The target was a bacterial M48 family peptidase, with this sequence: MARRKRQRRTVYIGEQRWKITRARLRGIYGDCNYATRTIRLHGGLRGVDLLDTLIHELIHARWPDLSEDAVVEFSETLSAVLDAEGFRHAEDQEE

The starting binder was a nanobody, numbered sequentially along its chain: QVQLQESGGGLVQAGGSLRLSCAASGNTSGLFWMGWYRQAPGKEREFVAAILRGGLADYADSVKGRFTISRDNAKNTVYLQMNSLKPEDTAVYYCASSYGRYWGQGTQVTVSS

The two are predicted to dock like this:
């Protein structure tokens, strides 16, 4: 069974093409670079932590003017609901 | 809707250790990020350490190698093990959740030389 690599993905957020990549980050779990349209996610994120962080950064990428408070509230709500409904990251299921 | 209660603070000699605990209650189902901040007199509150629900931890540079954060998700409790304590670690330590949306009342840590 071939293992899916988590190096880089290209997605559309709004009408803009973005890159999502795993990176060695210090002091943060994820970030958005609007100049390069790149989301970086801490390479150690797994499971629900990866889900929450990814949703958090996707919201930032789509609506950069939202406050951090609003982003956290919605990302935590969405992540908790999706986890409770049994949605799992495919790579976590292969491990 | 989330209540945080710290414990474990106190007076300790330089080079000593303390373990802080923070118990969360209320609507804890969405608590992914939990962490610790501290505030010394006359200074702004500063980040110390945080841990995600899955166990990934992050630390301020000033405490790396000396402090260890951990959590017990079954008990909704986060811990801060503080070793090799220095006088500059003296502060009120605050538990926080949801990236600072909820805060405890704080516990005093005093490190004497």
């Amino acid at each position: 069974m071939a293992r899916r690599k988590r190096q880089r993905r290209t997605v559309y957020i709004g009408e803009q093409r973005w890159k999502i990549t795993r990176a060695r980050l210090r002091g943060i779990y994820g970030d958005c670079n609007y100049a390069t349209r790149t989301i970086r996610l801490h390479g150690g994120l797994r499971g629900v932590d990866l889900l929450d962080t990814l949703i958090h950064e996707l919201i930032h990428a789509r609506w950069p003017d939202l406050s951090e408070d609003a982003v956290v509230e919605f990302s935590e709500t969405l992540s908790a609901v999706l986890d409770a409904e049994g949605f799992r990251h495919a790579e976590d299921q292969e491990e | 809707q989330v209540q945080l209660q710290e414990s474990g603070g106190g007076l300790v000699q330089a080079g000593g250790s303390l373990r802080l605990s923070c118990a969360a209650s209320g609507n804890t189902s969405g608590l992914f990020w939990m962490g610790w901040y501290r505030q010394a007199p006359g200074k702004e509150r500063e980040f110390v350490a945080a841990i995600l629900r899955g166990g990934l931890a992050d630390y301020a540079d000033s405490v790396k190698g000396r402090f260890t954060i951990s959590r017990d998700n079954a008990k909704n409790t986060v811990y801060l093990q503080m070793n090799s304590l220095k006088p500059e670690d003296t502060a009120v330590y605050y538990c926080a959740s949801s990236y600072g949306r909820y805060w405890g009342q704080g516990t005093q840590v005093t490190v004497s030389s």

Every structure and every effect on binding described here was computed, and none was measured.

The first mutant changed the binder's Leu31 to Val, in CDR1, and this was expected to improve binding greatly. Neither side chain kept a steady contact with the target, so the contacts did not explain the gain. Perhaps the smaller, beta-branched valine helped the loop settle into a useful shape. This mutant became the incumbent, the design to beat.

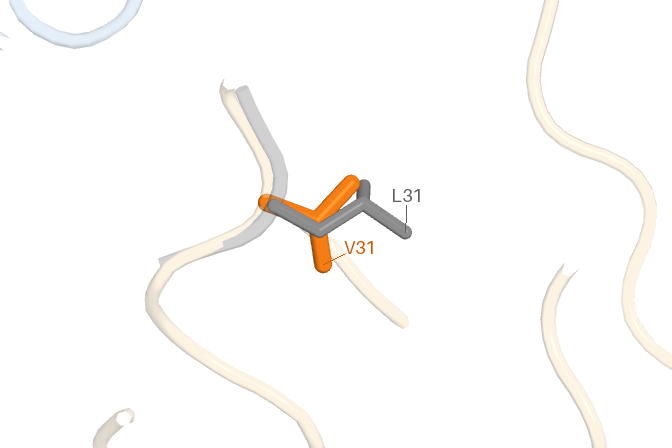
Leu31 to Val, with the old side chain gray and the new one orange; target residues, blue in these close-ups, are too distant to be drawn here. Here and below, any dashes link polar atoms that lie close in one sampled model; the text follows the consensus of the predictions, so the two can differ.

For Leu52 to Val with Arg53 to Val, both in CDR2, predicted binding held steady. Val52 lay against the target's Tyr29 and Asp49, as leucine had. Val53 kept the hydrogen bond from its backbone to Asp49 and added contact with target Val48, while the backbone of binder Leu56 gained a bond to Tyr29. Backbone bonds can survive a change of side chain, which may explain the tolerance. The incumbent stayed.

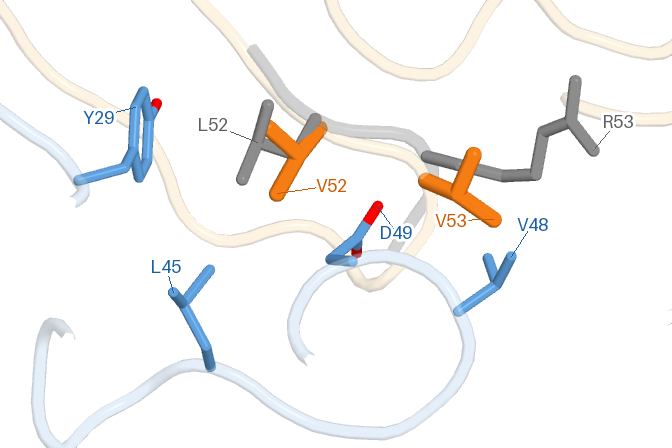
Leu52 to Val and Arg53 to Val, with target Tyr29, Leu45, Val48 and Asp49.

A mutant combining Ser98 to Asn and Arg101 to Lys, in CDR3, performed far worse than the incumbent in the predictions. Ser98 had been hydrogen-bonded to the target's Glu76, and Arg101 had formed salt bridges with Asp69 and Glu73 while touching Val72. The mutant could not be placed reliably on the target, so its contacts were unknown. Both changes looked conservative, and the pair was dropped without revealing which was to blame.

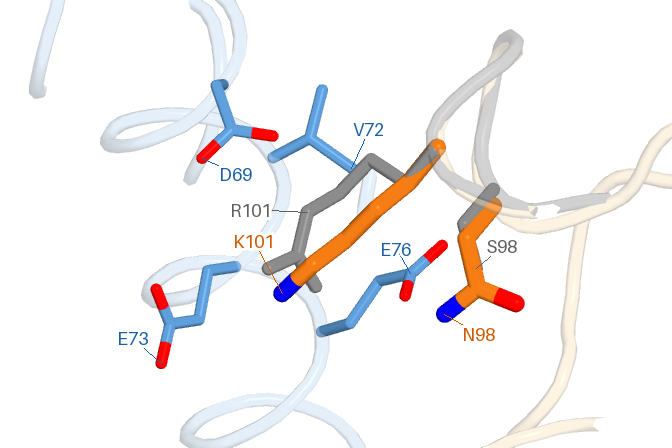
Ser98 to Asn and Arg101 to Lys, laid onto the earlier design's pose, with target Asp69, Val72, Glu73 and Glu76.

In terms of predicted binding, Leu52 to Arg was a step backward. Arginine kept leucine's contacts with the target's Tyr29 and Asp49 and reached Leu45. It also made salt bridges with Asp49 and Asp52, and hydrogen bonds to Thr53 and the Asp49 backbone. That looked attractive, but a charged group must shed water to enter an interface, and the new bonds may not have repaid the cost. Leucine was kept.

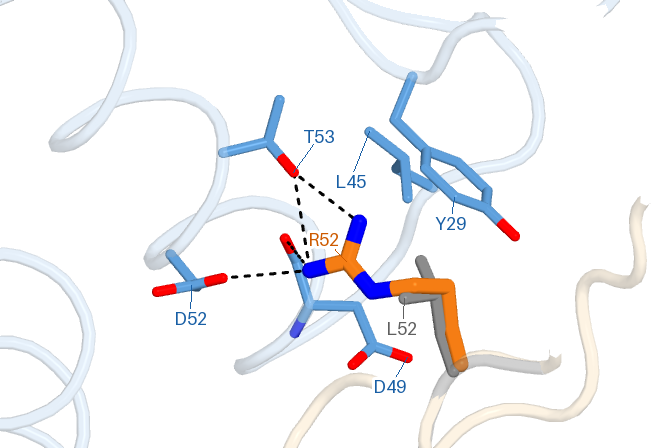
Leu52 to Arg, with target Tyr29, Leu45, Asp49, Asp52 and Thr53.

When Tyr99 to Arg and Arg101 to Leu were applied together in CDR3, computed binding went up. Tyrosine had touched the target's Tyr29 and Val72, whereas Arg99 lay against His56 and Val72. Leu101 stayed beside Asp69 and Glu73, without the salt bridges or the Val72 contact. Elsewhere, the backbones of binder Ala50 and Leu56 bonded to target Tyr29, and binder Asp58 came to rest against it. The pair may have let CDR2 sit better around that tyrosine, though this mutant could not divide the credit. It became the incumbent.

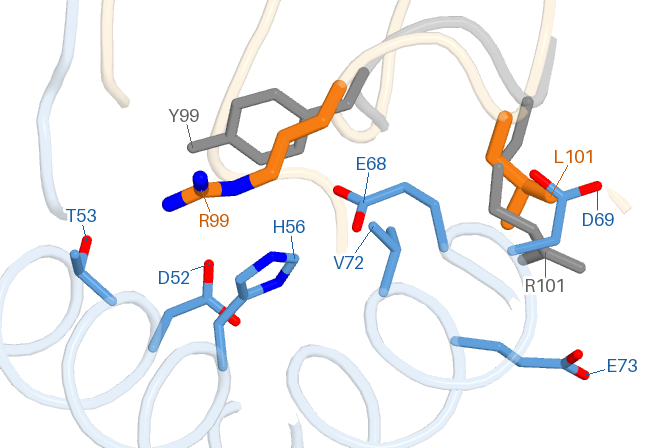
Tyr99 to Arg and Arg101 to Leu, with target residues including His56, Asp69, Val72 and Glu73.

With the binder's Ser29 changed to Arg, the models suggested that binding would probably be unaffected. Both residues only grazed the target's Ala80, and binder Leu101 lost its contact with Glu73. This CDR1 position seemed too peripheral for a long, charged side chain to find a partner, and serine stayed.

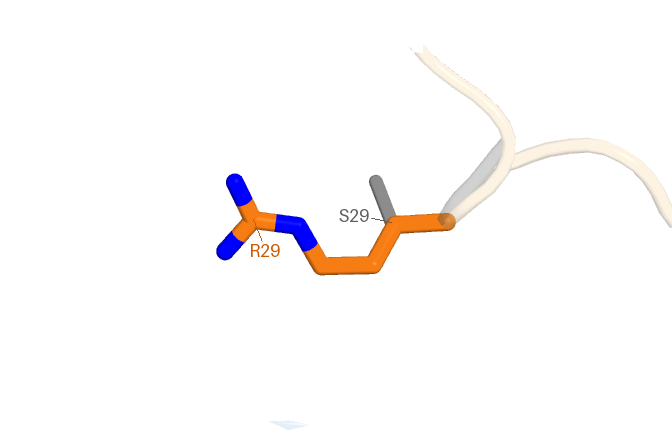
Ser29 to Arg, with no target residue near enough to be drawn.

Phe32 to Ser, also in CDR1, was expected to weaken binding. The phenylalanine ring had spread across the target's Val48, Asp52, Glu76, Ser79 and Ala80, all in helices. Serine merely brushed Asp49, Asp52 and Glu76. The likely cost was the loss of a broad nonpolar surface that a small hydroxyl side chain could not replace. Phenylalanine was retained.

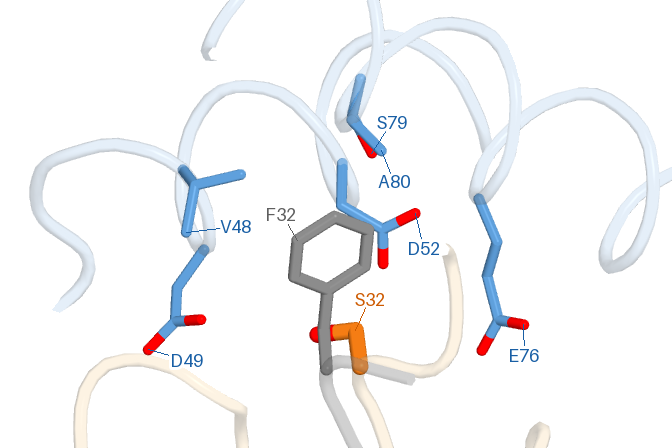
Phe32 to Ser, with target Val48, Asp49, Asp52, Glu76, Ser79 and Ala80.

For Arg99 back to Tyr, with Leu101 left in place, predicted binding was lower. Tyrosine held on to the target's Val72 but traded His56 for Tyr29. The backbone bonds from binder Ala50 and Leu56 to Tyr29 vanished, along with Asp58's contact there. This reversal showed that Arg99 itself contributed to the modelled gain, perhaps because a tyrosine here disturbed the fit of CDR2 around target Tyr29. Arginine stayed.

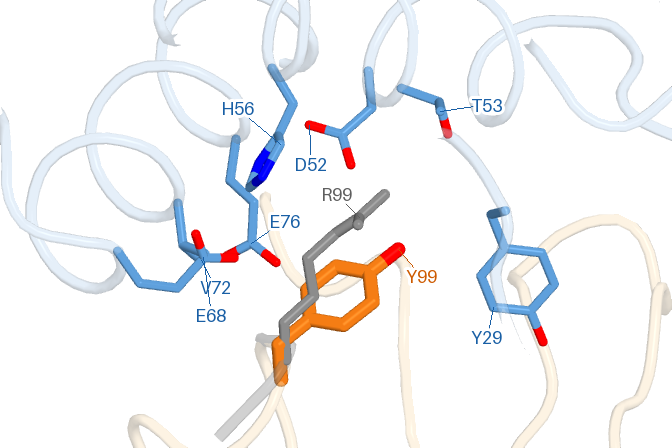
Arg99 to Tyr, with target residues including Tyr29, His56 and Val72.

The mutant carrying Leu56 to Phe in CDR2 and Arg99 to Leu in CDR3 was predicted to perform worse than the incumbent. Phe56 kept leucine's contacts with the target's Tyr29, His42, Gly44 and Leu45 and added Asp49, but its backbone bond switched from Tyr29 to Asp49. Leu99 touched Val72 and missed His56.

The surrounding binder residues rearranged too. Trp33 gained a hydrogen bond to target Tyr29, and Gly55 a backbone bond to Asp49. Meanwhile Ala50 and Arg53 lost their backbone bonds to those respective partners, and Asp58 lost its packing against Gly27. The bulkier ring may have shifted CDR2, or the loss of arginine may have been enough. Neither change was kept.

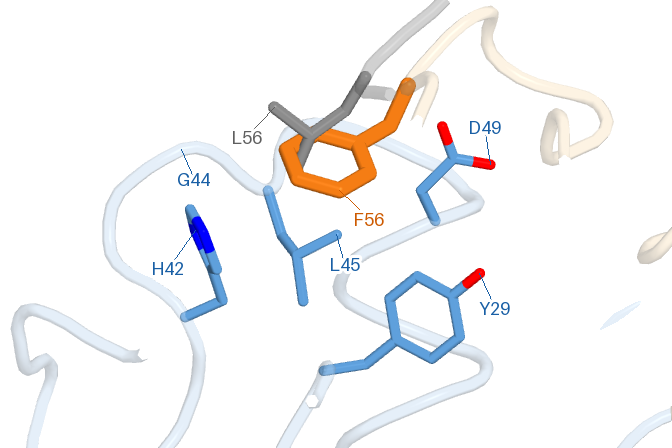
Leu56 to Phe, with target Tyr29, His42, Gly44, Leu45 and Asp49.

In terms of predicted binding, Gly30 to His in CDR1 was neither a gain nor a loss. Glycine had only skimmed the target's Glu76 and Ala80, while histidine settled against both and against Thr77. Binder Leu101 lost touch with Glu73. There was apparently room for a ring here, but the added contact brought no net benefit, and glycine remained.

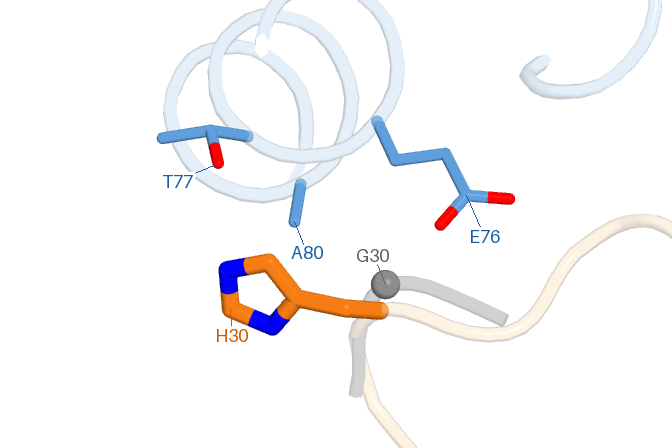
Gly30 to His, with target Glu76, Thr77 and Ala80.

When Phe32 to Glu was applied, computed binding went down. Glutamate touched the target's Asp49, Asp52 and Glu76, and its backbone bonded to Glu76, but the ring's contacts with Val48, Ser79 and Ala80 were gone. Binder Arg53 also lost its backbone bond to Asp49, and Leu101 its contact with Glu73. As with serine, losing the ring probably mattered, and placing a negative charge near Asp49 and Asp52 likely added repulsion. The incumbent stood.

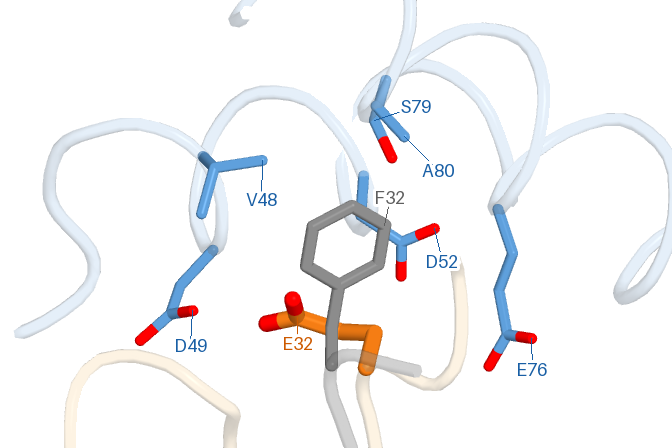
Phe32 to Glu, with target Val48, Asp49, Asp52, Glu76, Ser79 and Ala80.

With Asp58 changed to Leu, in CDR2, the models suggested that binding would probably be improved. Aspartate had hydrogen-bonded to the backbone of the target's Gly27 and rested against Gly27 and Tyr29. Leucine gave up the bond but covered Gly27, Ile28 and Tyr29, while binder Leu101 again let go of Glu73. This target loop appeared to value nonpolar cover more than a hydrogen bond from a charged group. The mutant became the incumbent.

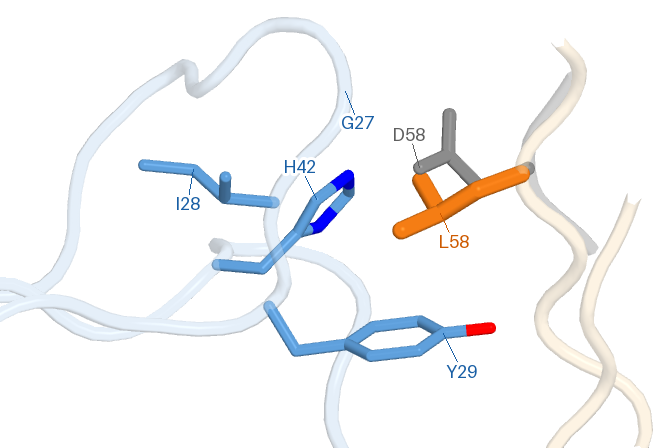
Asp58 to Leu, with target Gly27, Ile28, Tyr29 and His42.

Ser98 to Val, in CDR3, was expected to weaken binding severely. Valine still touched the target's Glu76, but it had no hydroxyl to make serine's hydrogen bond, and so set a nonpolar branch against a carboxylate. The earlier mutant containing Asn98 had also fared very badly, although it carried a second change. Together they suggested that both the hydroxyl and the small size mattered. Serine was kept.

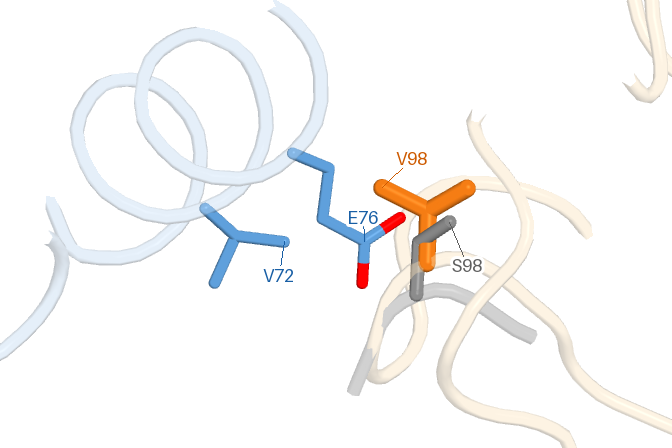
Ser98 to Val, with target Val72 and Glu76.

For Arg99 to Glu, predicted binding was lower. Glutamate kept the contact with the target's Val72, lost His56, and brought its negative charge close to Glu68. Repulsion was a plausible contributor, but the uncharged tyrosine and leucine had also appeared in weaker mutants. All of these replacements lacked both the positive charge and the contact with His56, and either could have mattered. Arginine stayed.

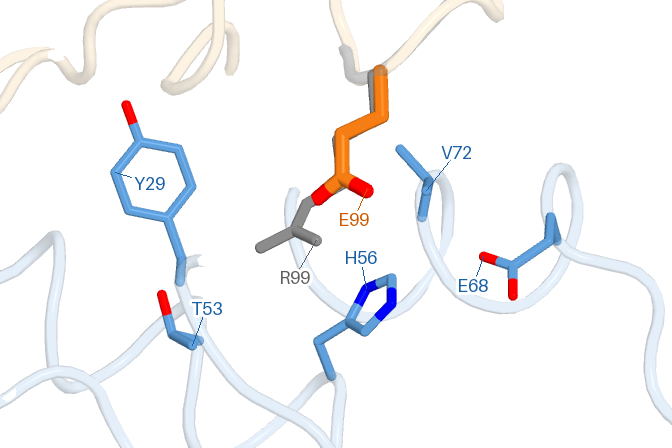
Arg99 to Glu, with target residues including His56, Glu68 and Val72.

The Ala57 to Ser mutant, in CDR2, performed on a par with the incumbent in the predictions. Either side chain made only glancing contact with the target's Tyr29, and the added hydroxyl found no partner on the target. Although it sat between two well-engaged binder leucines, this side chain seemed to contribute little. Alanine remained.

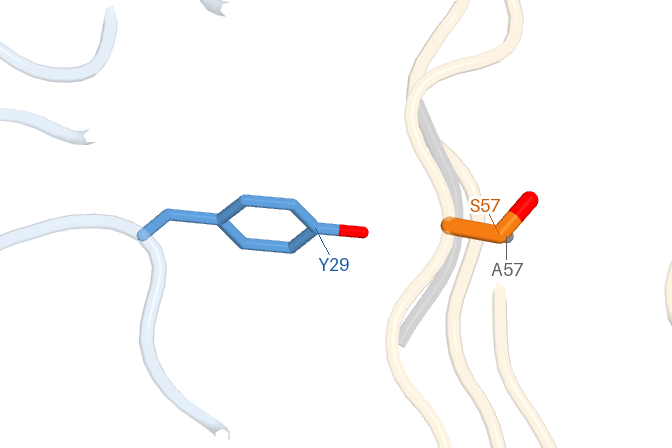
Ala57 to Ser, with target Tyr29.

In terms of predicted binding, Leu58 to Arg was a step back from the incumbent. Arginine restored a hydrogen bond to the backbone of the target's Gly27 and touched Gly27 and Tyr29, but lost Ile28. That was the same pattern aspartate had shown. With either charge doing worse than leucine, nonpolar contact extending to Ile28 was the likelier advantage. Leucine was retained.

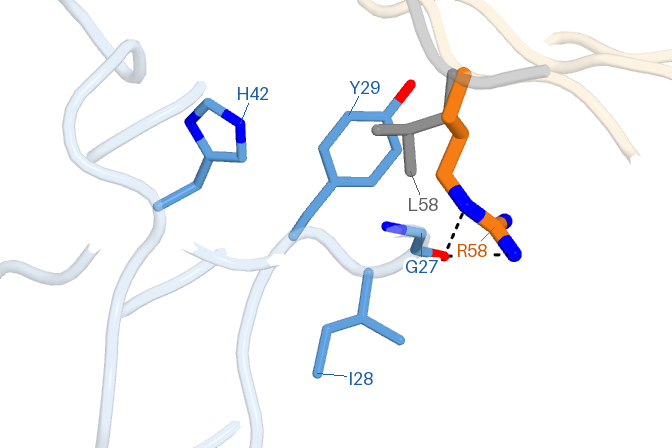
Leu58 to Arg, with target Gly27, Ile28, Tyr29 and His42.

When Gly30 to Ala was applied in CDR1, computed binding stayed flat. The new methyl group rested against the target's Glu76, where glycine had only brushed Glu76 and Ala80. As with histidine, extra contact at this spot made no clear difference, and the incumbent was unchanged.

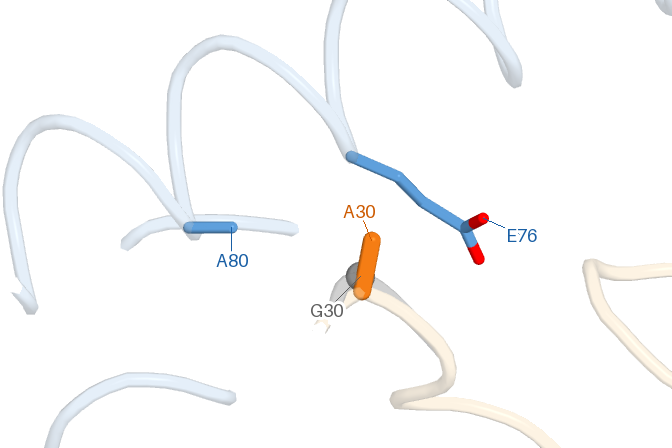
Gly30 to Ala, with target Glu76 and Ala80.

The best design overall carried Leu31 to Val, Asp58 to Leu, Tyr99 to Arg and Arg101 to Leu. It was predicted to bind far better than the starting nanobody, and its interface was modelled with confidence.

Its sequence was: QVQLQESGGGLVQAGGSLRLSCAASGNTSGVFWMGWYRQAPGKEREFVAAILRGGLALYADSVKGRFTISRDNAKNTVYLQMNSLKPEDTAVYYCASSRGLYWGQGTQVTVSS

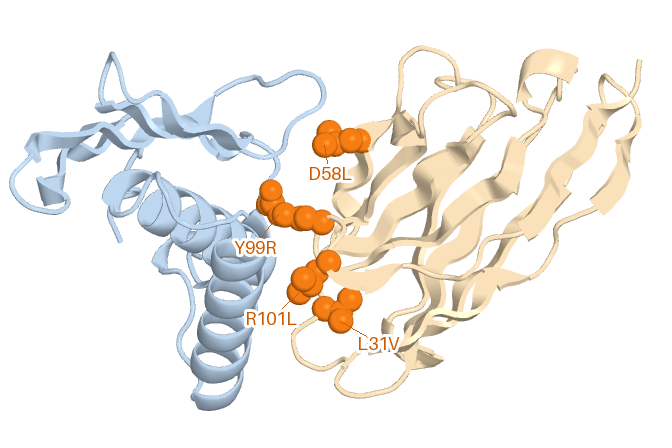
The whole final complex, with the target pale blue, the binder pale orange and the side chains that differ from the start as orange spheres.

So what did this target want? Along its helices, the predictions favored a large nonpolar ring, the binder's Phe32, over target Val48, Asp52, Glu76, Ser79 and Ala80. They favored the small hydroxyl of binder Ser98 bonding to target Glu76, and the long, positive Arg99 against target His56 and Val72. Binder Leu101 lay beside target Asp69, though its own contribution was never isolated.

Around the target's Tyr29 loop, the predictions favored aliphatic side chains at binder positions 52, 56 and 58, with the clearest evidence for Leu58. Binder Trp33 also touched Tyr29 but was never varied. The CDR2 backbone supplied hydrogen bonds, from Ala50 and Leu56 to target Tyr29 and from Arg53 and Gly54 to target Asp49. Valine was strongly favored over leucine at binder position 31 despite having no steady contact, while the changes tried at 29, 30 and 57 made little difference.

The predictions argued against replacing the binder's Phe32 or Ser98, against acidic side chains at 32 or 99, and against arginine at 52 or either charge at 58. Even on a surface this rich in acidic residues, added salt bridges did not guarantee better predicted binding.